User: Which surface does this minibinder cover on its target, L-dopachrome isomerase from Echinacea?

Target: MPLIVINTNIQKSLIPEGFLKGFTKVYSEAVGREEKAINCSLFSGVEMIKNGTDDPACVITIQHTISQDTDGRRATNKILLDYMQTQLKLTDDIMTRFNVVFLTPGRDEIGTSTGLLCDKK

Starting binder: MSEEELAKFIEEEKRKALEKAGDKEKITLKIYLGKNSDIEKMIAALRTWKAVAAALREKGFSSVEFERILRDKDGNVYLVIKAKRKKNN

Modelled complex:
Amino acid sequence: MPLIVINTNIQKSLIPEGFLKGFTKVYSEAVGREEKAINCSLFSGVEMIKNGTDDPACVITIQHTISQDTDGRRATNKILLDYMQTQLKLTDDIMTRFNVVFLTPGRDEIGTSTGLLCDKK
Amino acid sequence: MSEEELAKFIEEEKRKALEKAGDKEKITLKIYLGKNSDIEKMIAALRTWKAVAAALREKGFSSVEFERILRDKDGNVYLVIKAKRKKNN
Repeated sequence: MPLIVINTNIQKSLIPEGFLKGFTKVYSEAVGREEKAINCSLFSGVEMIKNGTDDPACVITIQHTISQDTDGRRATNKILLDYMQTQLKLTDDIMTRFNVVFLTPGRDEIGTSTGLLCDKK
Repeated sequence: MSEEELAKFIEEEKRKALEKAGDKEKITLKIYLGKNSDIEKMIAALRTWKAVAAALREKGFSSVEFERILRDKDGNVYLVIKAKRKKNN
């Protein structure tokens, strides 16, 4: 169960229609997980300071119980940031202010309405 | 591109990659994906990279990287892969 949060100070008005759906498709292909299993949230227009400035920035936090190897994470990082750059029409310089955080929680670290994810098959 | 067309493309790009590799220790591949960037080309890039990387690893490349998606001024889209191996002594 991938749980993805995108936090950015980029205003919602600058985010194209279908942005999250396209992001989900790219992530789905990168990691080999069905789109319907991916849960993604966009928090746009949030207040952010990165390296001392409020210039455009973004942190993408990916929580996925199954981890990729390092080469897989490198490819996923690059394709997701390429998606972000093209969709948001950003310069290479601004993209240095974009980060992807890969977390691999255990199935016992994710709660559900009926218990813990580890209680499901 | 259809699933069948993509499969044929990937097999050809694997063949080209192995031919370019020869006995070299380092290679850079620039694989043409088509004109006008879209999500379909990003998906094709990922599938091509996975298949080409597997083929190169079978030939002893210990490092195979998805370097970037390259776009030129004419709208051409490329997958760039970098690969390295140690030459046997």

Advisor: It covers two target helices, where a hydrophobic patch of Val26, Ala30, Ala75 and Ile79 is bordered by acidic Glu29, Asp71 and Asp82. The binder meets it with its second helix and second strand. All structures and binding effects here are computed predictions, not laboratory measurements.

User: In the binder's helix, Ile39 rests against target Gly22, Lys25 and Val26, and Trp49 against Ala75. After Ile39Thr/Trp49Lys, does it bind more or less avidly?

Advisor: Far less avidly, the prediction suggests. No reliable pose emerges. Both substitutions remove hydrophobic surface, so either could be responsible.

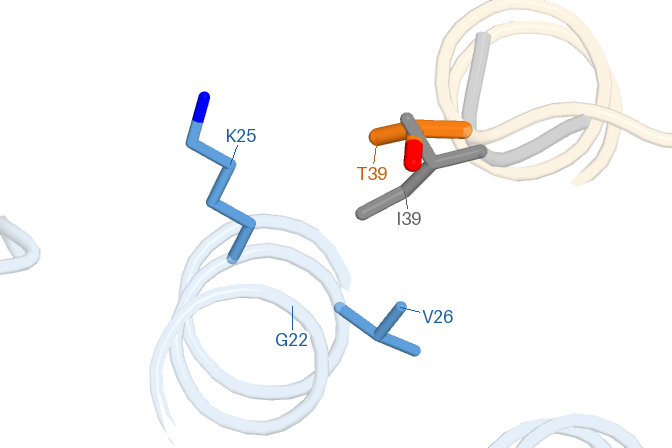
Ile39Thr overlaid on the earlier pose near target Gly22, Lys25 and Val26, with the old side chain gray, the new orange and target residues blue. Only one of the repeated predictions is pictured each time, with dashes for its possible hydrogen bonds; only those that persist from model to model count as bonds in the text.

User: Along that helix from Ile39, Ile43 touches target Glu29. Up, down or flat: how does Ile39Asn/Ile43Phe affect binding?

Advisor: Sharply down, as modelled, with no dependable placement. Asparagine may be too polar, or phenylalanine too bulky.

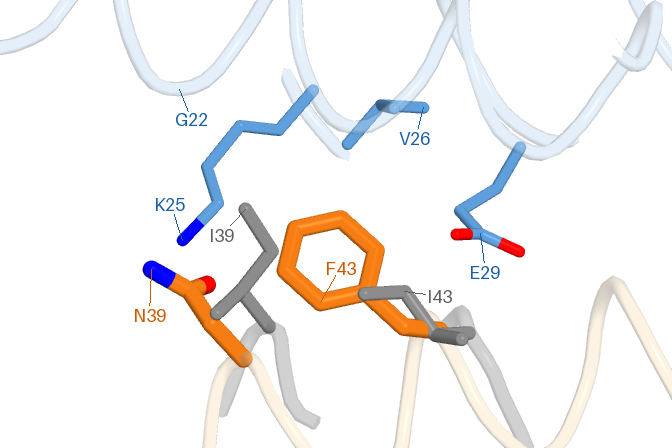
Ile39Asn/Ile43Phe beside target Gly22, Lys25, Val26 and Glu29.

User: Ile39Ser/Val64His changes the same isoleucine and a strand residue grazing target Asp71. Where does it land relative to the start?

Advisor: Far below it in predicted binding, without a credible pose. Three trials now share a polar residue at binder position 39, suggesting a need for hydrophobic packing, though none isolates it.

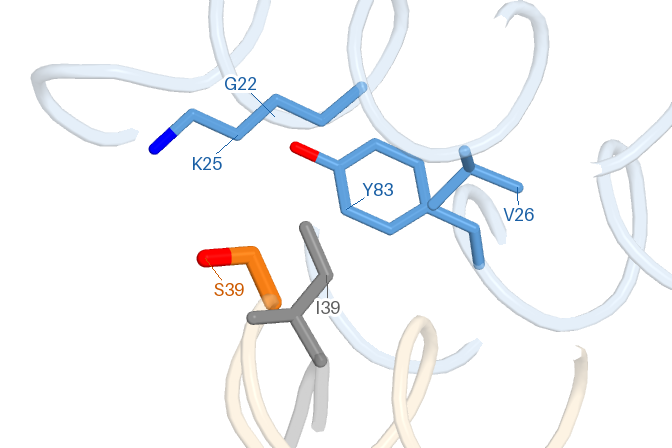
Ile39Ser with target Gly22, Lys25, Val26 and Tyr83.

User: Binder loop residue Ser37 has no stable contact, while Trp49 meets target Ala75. True or false: Ser37Tyr/Trp49Tyr binds less tightly than the start.

Advisor: False; it is predicted to bind more tightly. Tyr37 lies against target Asp82 and hydrogen-bonds to it, while Tyr49 retains the Ala75 contact. Binder Val64 gains a backbone hydrogen bond to target Asp71, although Arg71 loses its salt bridge to Asp82. Extending the interface while keeping a ring at 49 probably helps. This becomes the current lead.

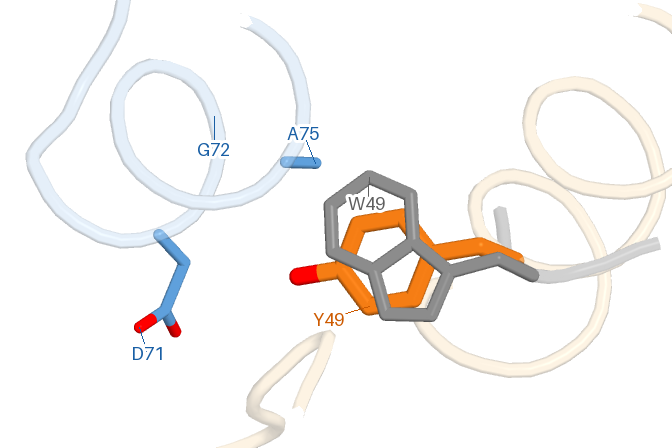
Trp49Tyr near target Asp71, Gly72 and Ala75.

User: Helix residue Met42 nestles among target Ile79, Asp82, Tyr83 and Thr86, and strand residue Glu65 touches target Arg74. Does Met42Phe/Glu65Leu bind more tightly than the current lead?

Advisor: No; computed binding is much weaker, and the pose is uncertain. A rigid ring may not fit where flexible methionine does, and leucine removes a charge complementary to Arg74.

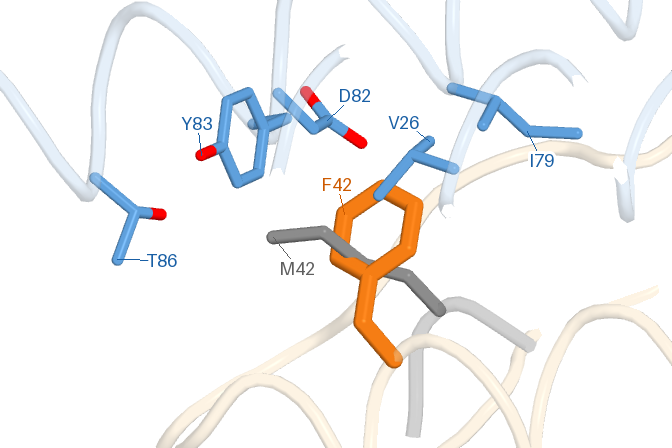
Met42Phe among target Val26, Ile79, Asp82, Tyr83 and Thr86.

User: On the binder's helix, Arg47 forms a salt bridge with target Glu29, and Ala53 has no consistent partner. Characterise the effect of Arg47Lys/Ala53Lys.

Advisor: Favourable: predicted binding improves. Lys47 keeps the bridge, Lys53 forms another with target Asp69, and binder Lys50 trades its Ala30 contacts for a bridge to Glu29. The extra charge pairing plausibly suits this acidic border. Both substitutions join the current lead.

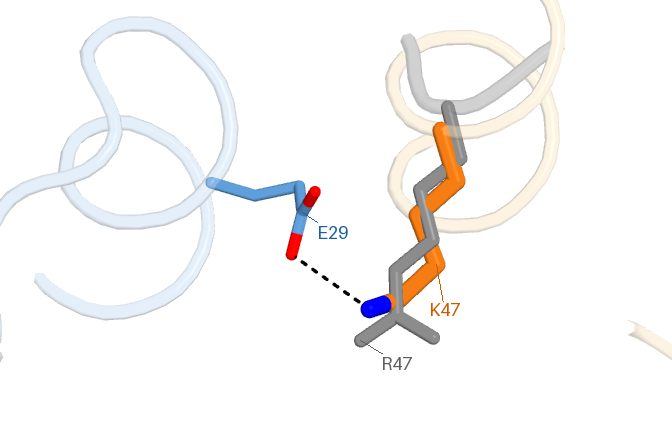
Arg47Lys beside target Glu29.

User: In the same helix, Lys41 makes no lasting contact, while Leu46 sits against target Glu29, Ala30 and Ile79. After Lys41Trp/Leu46Phe, is binding more or less avid?

Advisor: Much less avid, by prediction. Trp41 finds no partner. Phe46 additionally reaches target Ala75, but binder Met42 loses Ile79 and Lys53 loses its Asp69 bridge. The larger ring may lever its neighbours out of position.

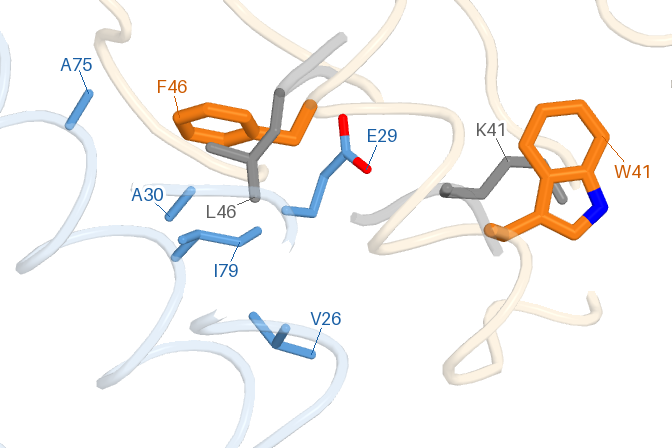
Lys41Trp/Leu46Phe with target Val26, Glu29, Ala30, Ala75 and Ile79.

User: Binder Lys47 pairs with target Glu29, and strand residue Ile69 brushes target Ile79 and Asp82. Is binding up, down or flat with Lys47Asn/Ile69Tyr?

Advisor: Far down in the prediction, with no trustworthy pose. Asparagine cannot form the salt bridge, and tyrosine might crowd the strand's contact surface.

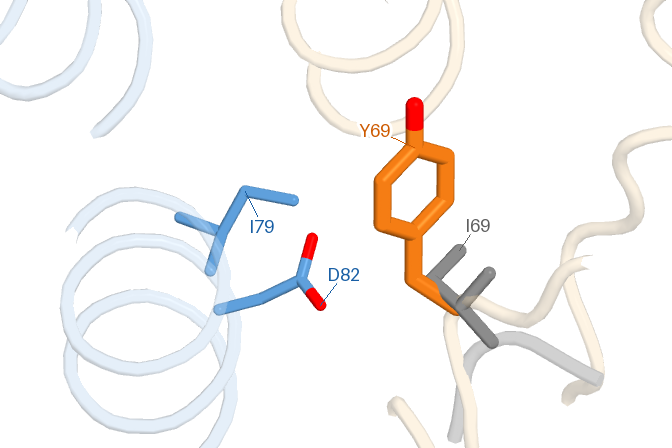
Ile69Tyr near target Ile79 and Asp82.

User: Met42Tyr/Arg71Ser replaces the methionine beside target Ile79 and Tyr83, and a strand arginine skimming target Thr86. Where does it land against the current lead?

Advisor: Well below it, as computed. Tyr42 hydrogen-bonds to target Asp82 and the backbone of Ile79 and Tyr83, but binder Tyr37 loses Asp82, and Ser71 has no stable contact. A ring at 42 may disrupt more than its new bonds repay.

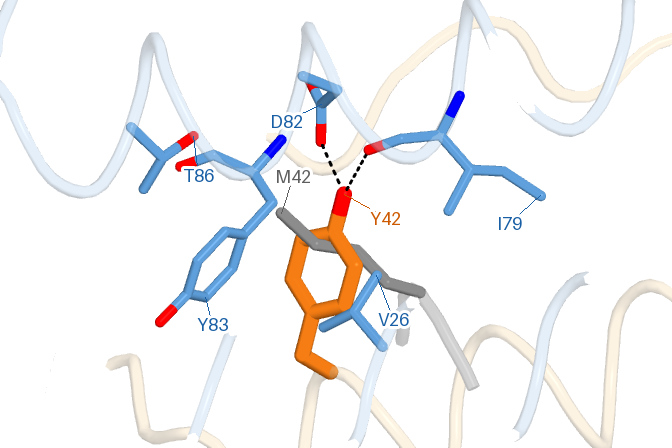
Met42Tyr among target Val26, Ile79, Asp82, Tyr83 and Thr86.

User: On the binder's strand, Ser63 grazes target Asp71, and Val64 makes a backbone hydrogen bond to it. True or false: Ser63His/Val64Thr binds less tightly than the current lead.

Advisor: True, it is expected to bind less tightly. His63 has no regular partner, and Thr64 loses the backbone bond. Binder Tyr49 gains a hydrogen bond to Asp71 but leaves Ala75, apparently a poor exchange.

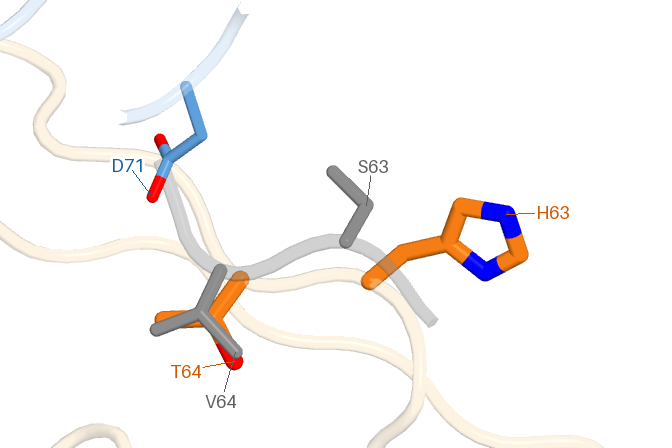
Ser63His/Val64Thr beside target Asp71.

User: In the current lead, Ile39 touches target Tyr83, and Ile43 meets Lys25 and Glu29. Does Ile39Val/Ile43Glu bind more tightly?

Advisor: No; modelled binding is far weaker, with no convincing pose. Glu43 could repel target Glu29, and the shorter valine may offer too little packing.

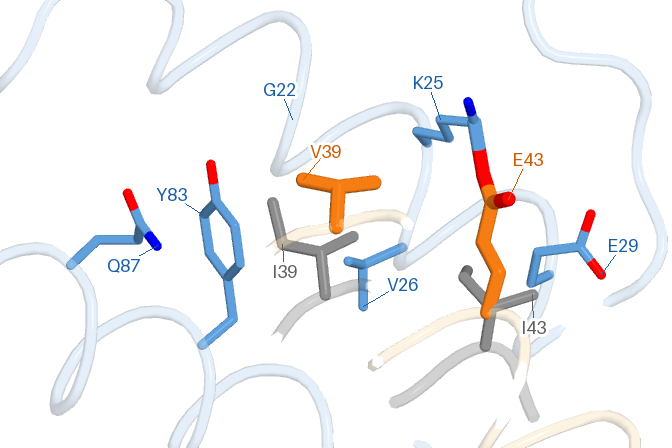
Ile39Val/Ile43Glu with target Gly22, Lys25, Val26, Glu29, Tyr83 and Gln87.

User: Binder Lys53 and Glu65 form salt bridges with target Asp69 and Arg74, respectively. Characterise the effect of Lys53His/Glu65Asp.

Advisor: Unfavourable: predicted binding suffers. His53 hydrogen-bonds to target Asp71 instead of bridging to Asp69. Asp65 keeps Arg74 but sits near the like-charged Asp71, and binder Val64 loses its backbone bond. The longer side chains seem to place their charges better.

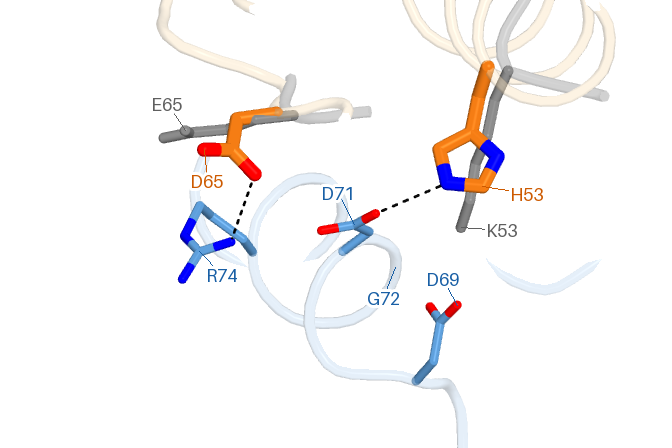
Lys53His/Glu65Asp near target Asp69, Asp71, Gly72 and Arg74.

User: Binder Lys47 bridges to target Glu29, and strand residue Glu67 makes a backbone hydrogen bond to target Lys78. Up, down or flat for Lys47His/Glu67Met?

Advisor: Steeply down, as predicted. Met67 preserves the backbone bond, but His47 only hydrogen-bonds to Glu29, and binder Lys50 also loses its bridge there. Losing both charge pairs is the likely cost, though Met67 may contribute.

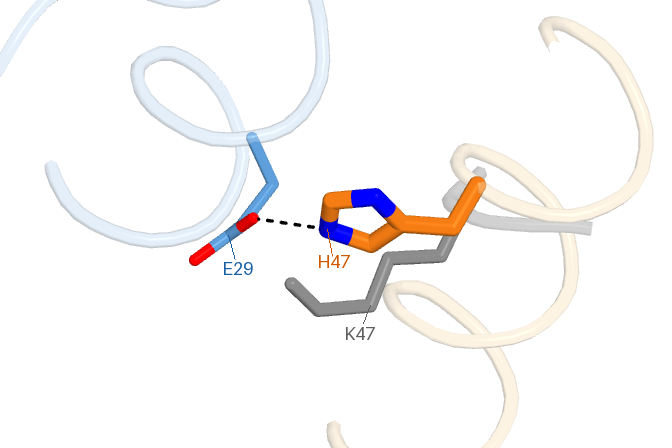
Lys47His beside target Glu29.

User: Ile43 lies against target Lys25 and Glu29, while strand residue Phe66 covers target Ala75, Lys78 and Ile79. After Ile43Asp/Phe66Val, does the binder hold more or less avidly?

Advisor: Far less avidly, the modelling suggests, and its placement is unresolved. Another acid near Glu29 may be repelled, and valine may leave a gap.

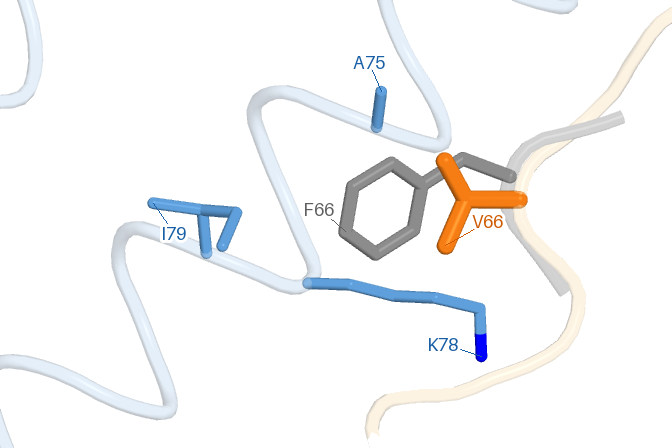
Phe66Val overlaid on the earlier pose near target Ala75, Lys78 and Ile79.

User: Binder Leu46 contacts target Glu29, Ala30 and Ile79, and helix residue Arg57 bridges to target Asp69 and Asp71. Where does Leu46Trp/Arg57Tyr land?

Advisor: Far below the current lead in computed binding, with no reliable pose. Tryptophan may overfill position 46, as phenylalanine seemed to, while tyrosine gives up a positive charge.

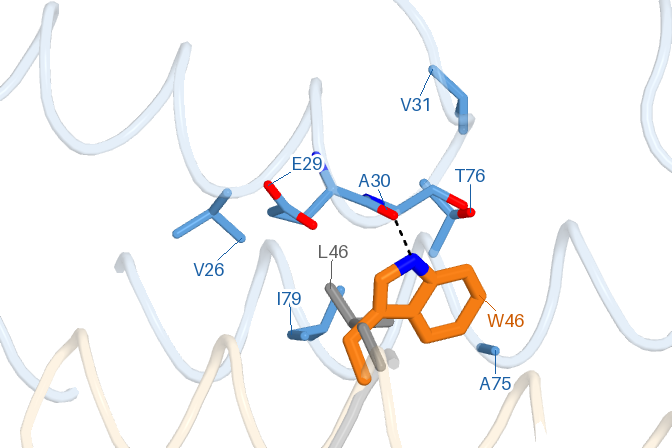
Leu46Trp among target Val26, Glu29, Ala30, Val31, Ala75, Thr76 and Ile79.

User: Take Ile43 again, beside target Lys25 and Glu29, and Phe66, over Ala75, Lys78 and Ile79. True or false: Ile43Leu/Phe66Ile binds less tightly than the current lead.

Advisor: False; tighter binding is predicted. Both keep those contacts, and Leu43 adds target Val26. Binder Ile39 regains Gly22 and Val26, although Glu67 loses its backbone bond to Lys78. The pair probably seats the hydrophobic face more snugly, and both are carried forward.

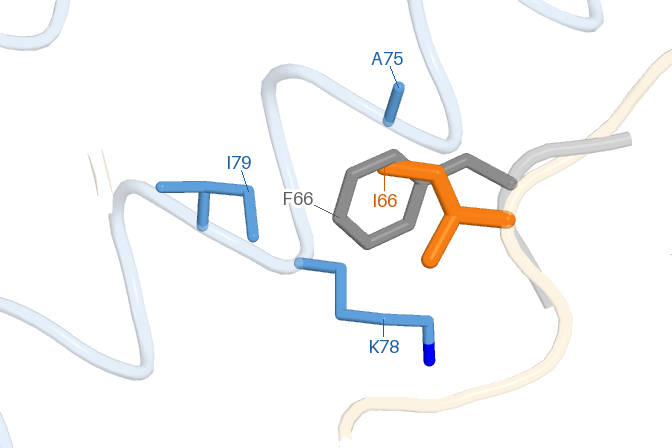
Phe66Ile against target Ala75, Lys78 and Ile79.

User: Which design is best overall?

Advisor: The one carrying Ser37Tyr/Ile43Leu/Arg47Lys/Trp49Tyr/Ala53Lys/Phe66Ile. It is predicted to bind far better than the start, with a confidently modelled interface.

Final binder: MSEEELAKFIEEEKRKALEKAGDKEKITLKIYLGKNYDIEKMLAALKTYKAVKAALREKGFSSVEIERILRDKDGNVYLVIKAKRKKNN

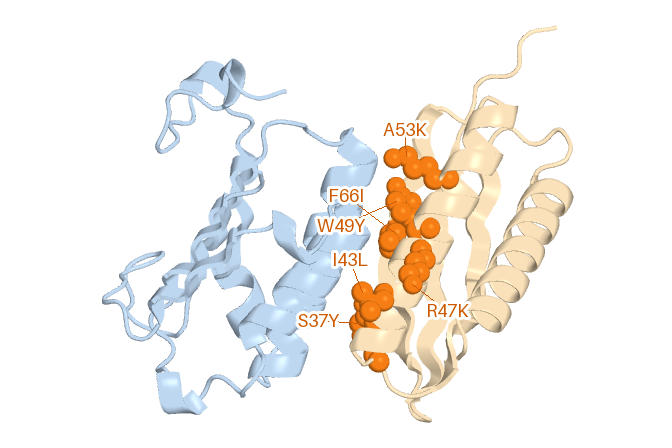
The whole final complex, with the target pale blue, the binder pale orange and side chains differing from the start as orange spheres.

User: What does this target want from a binder?

Advisor: The predictions favour a hydrophobic, non-aromatic centre: binder Ile39, Met42, Leu43, Leu46 and Ile66 over the patch around target Val26 and Ile79. Around it, they favour lysines at 47 and 50 for target Glu29, lysine at 53 for Asp69, and glutamate at 65 for Arg74. Binder Tyr37 hydrogen-bonds to target Asp82, while Tyr49 covers Ala75 and joins Val64 in hydrogen-bonding to Asp71.

Substitutions came in pairs, so individual preferences remain inferences. The predictions argue against polar residues at binder position 39, acids at 43, aromatic rings at 42 or 46, and giving up the positive charge at 47 or 53.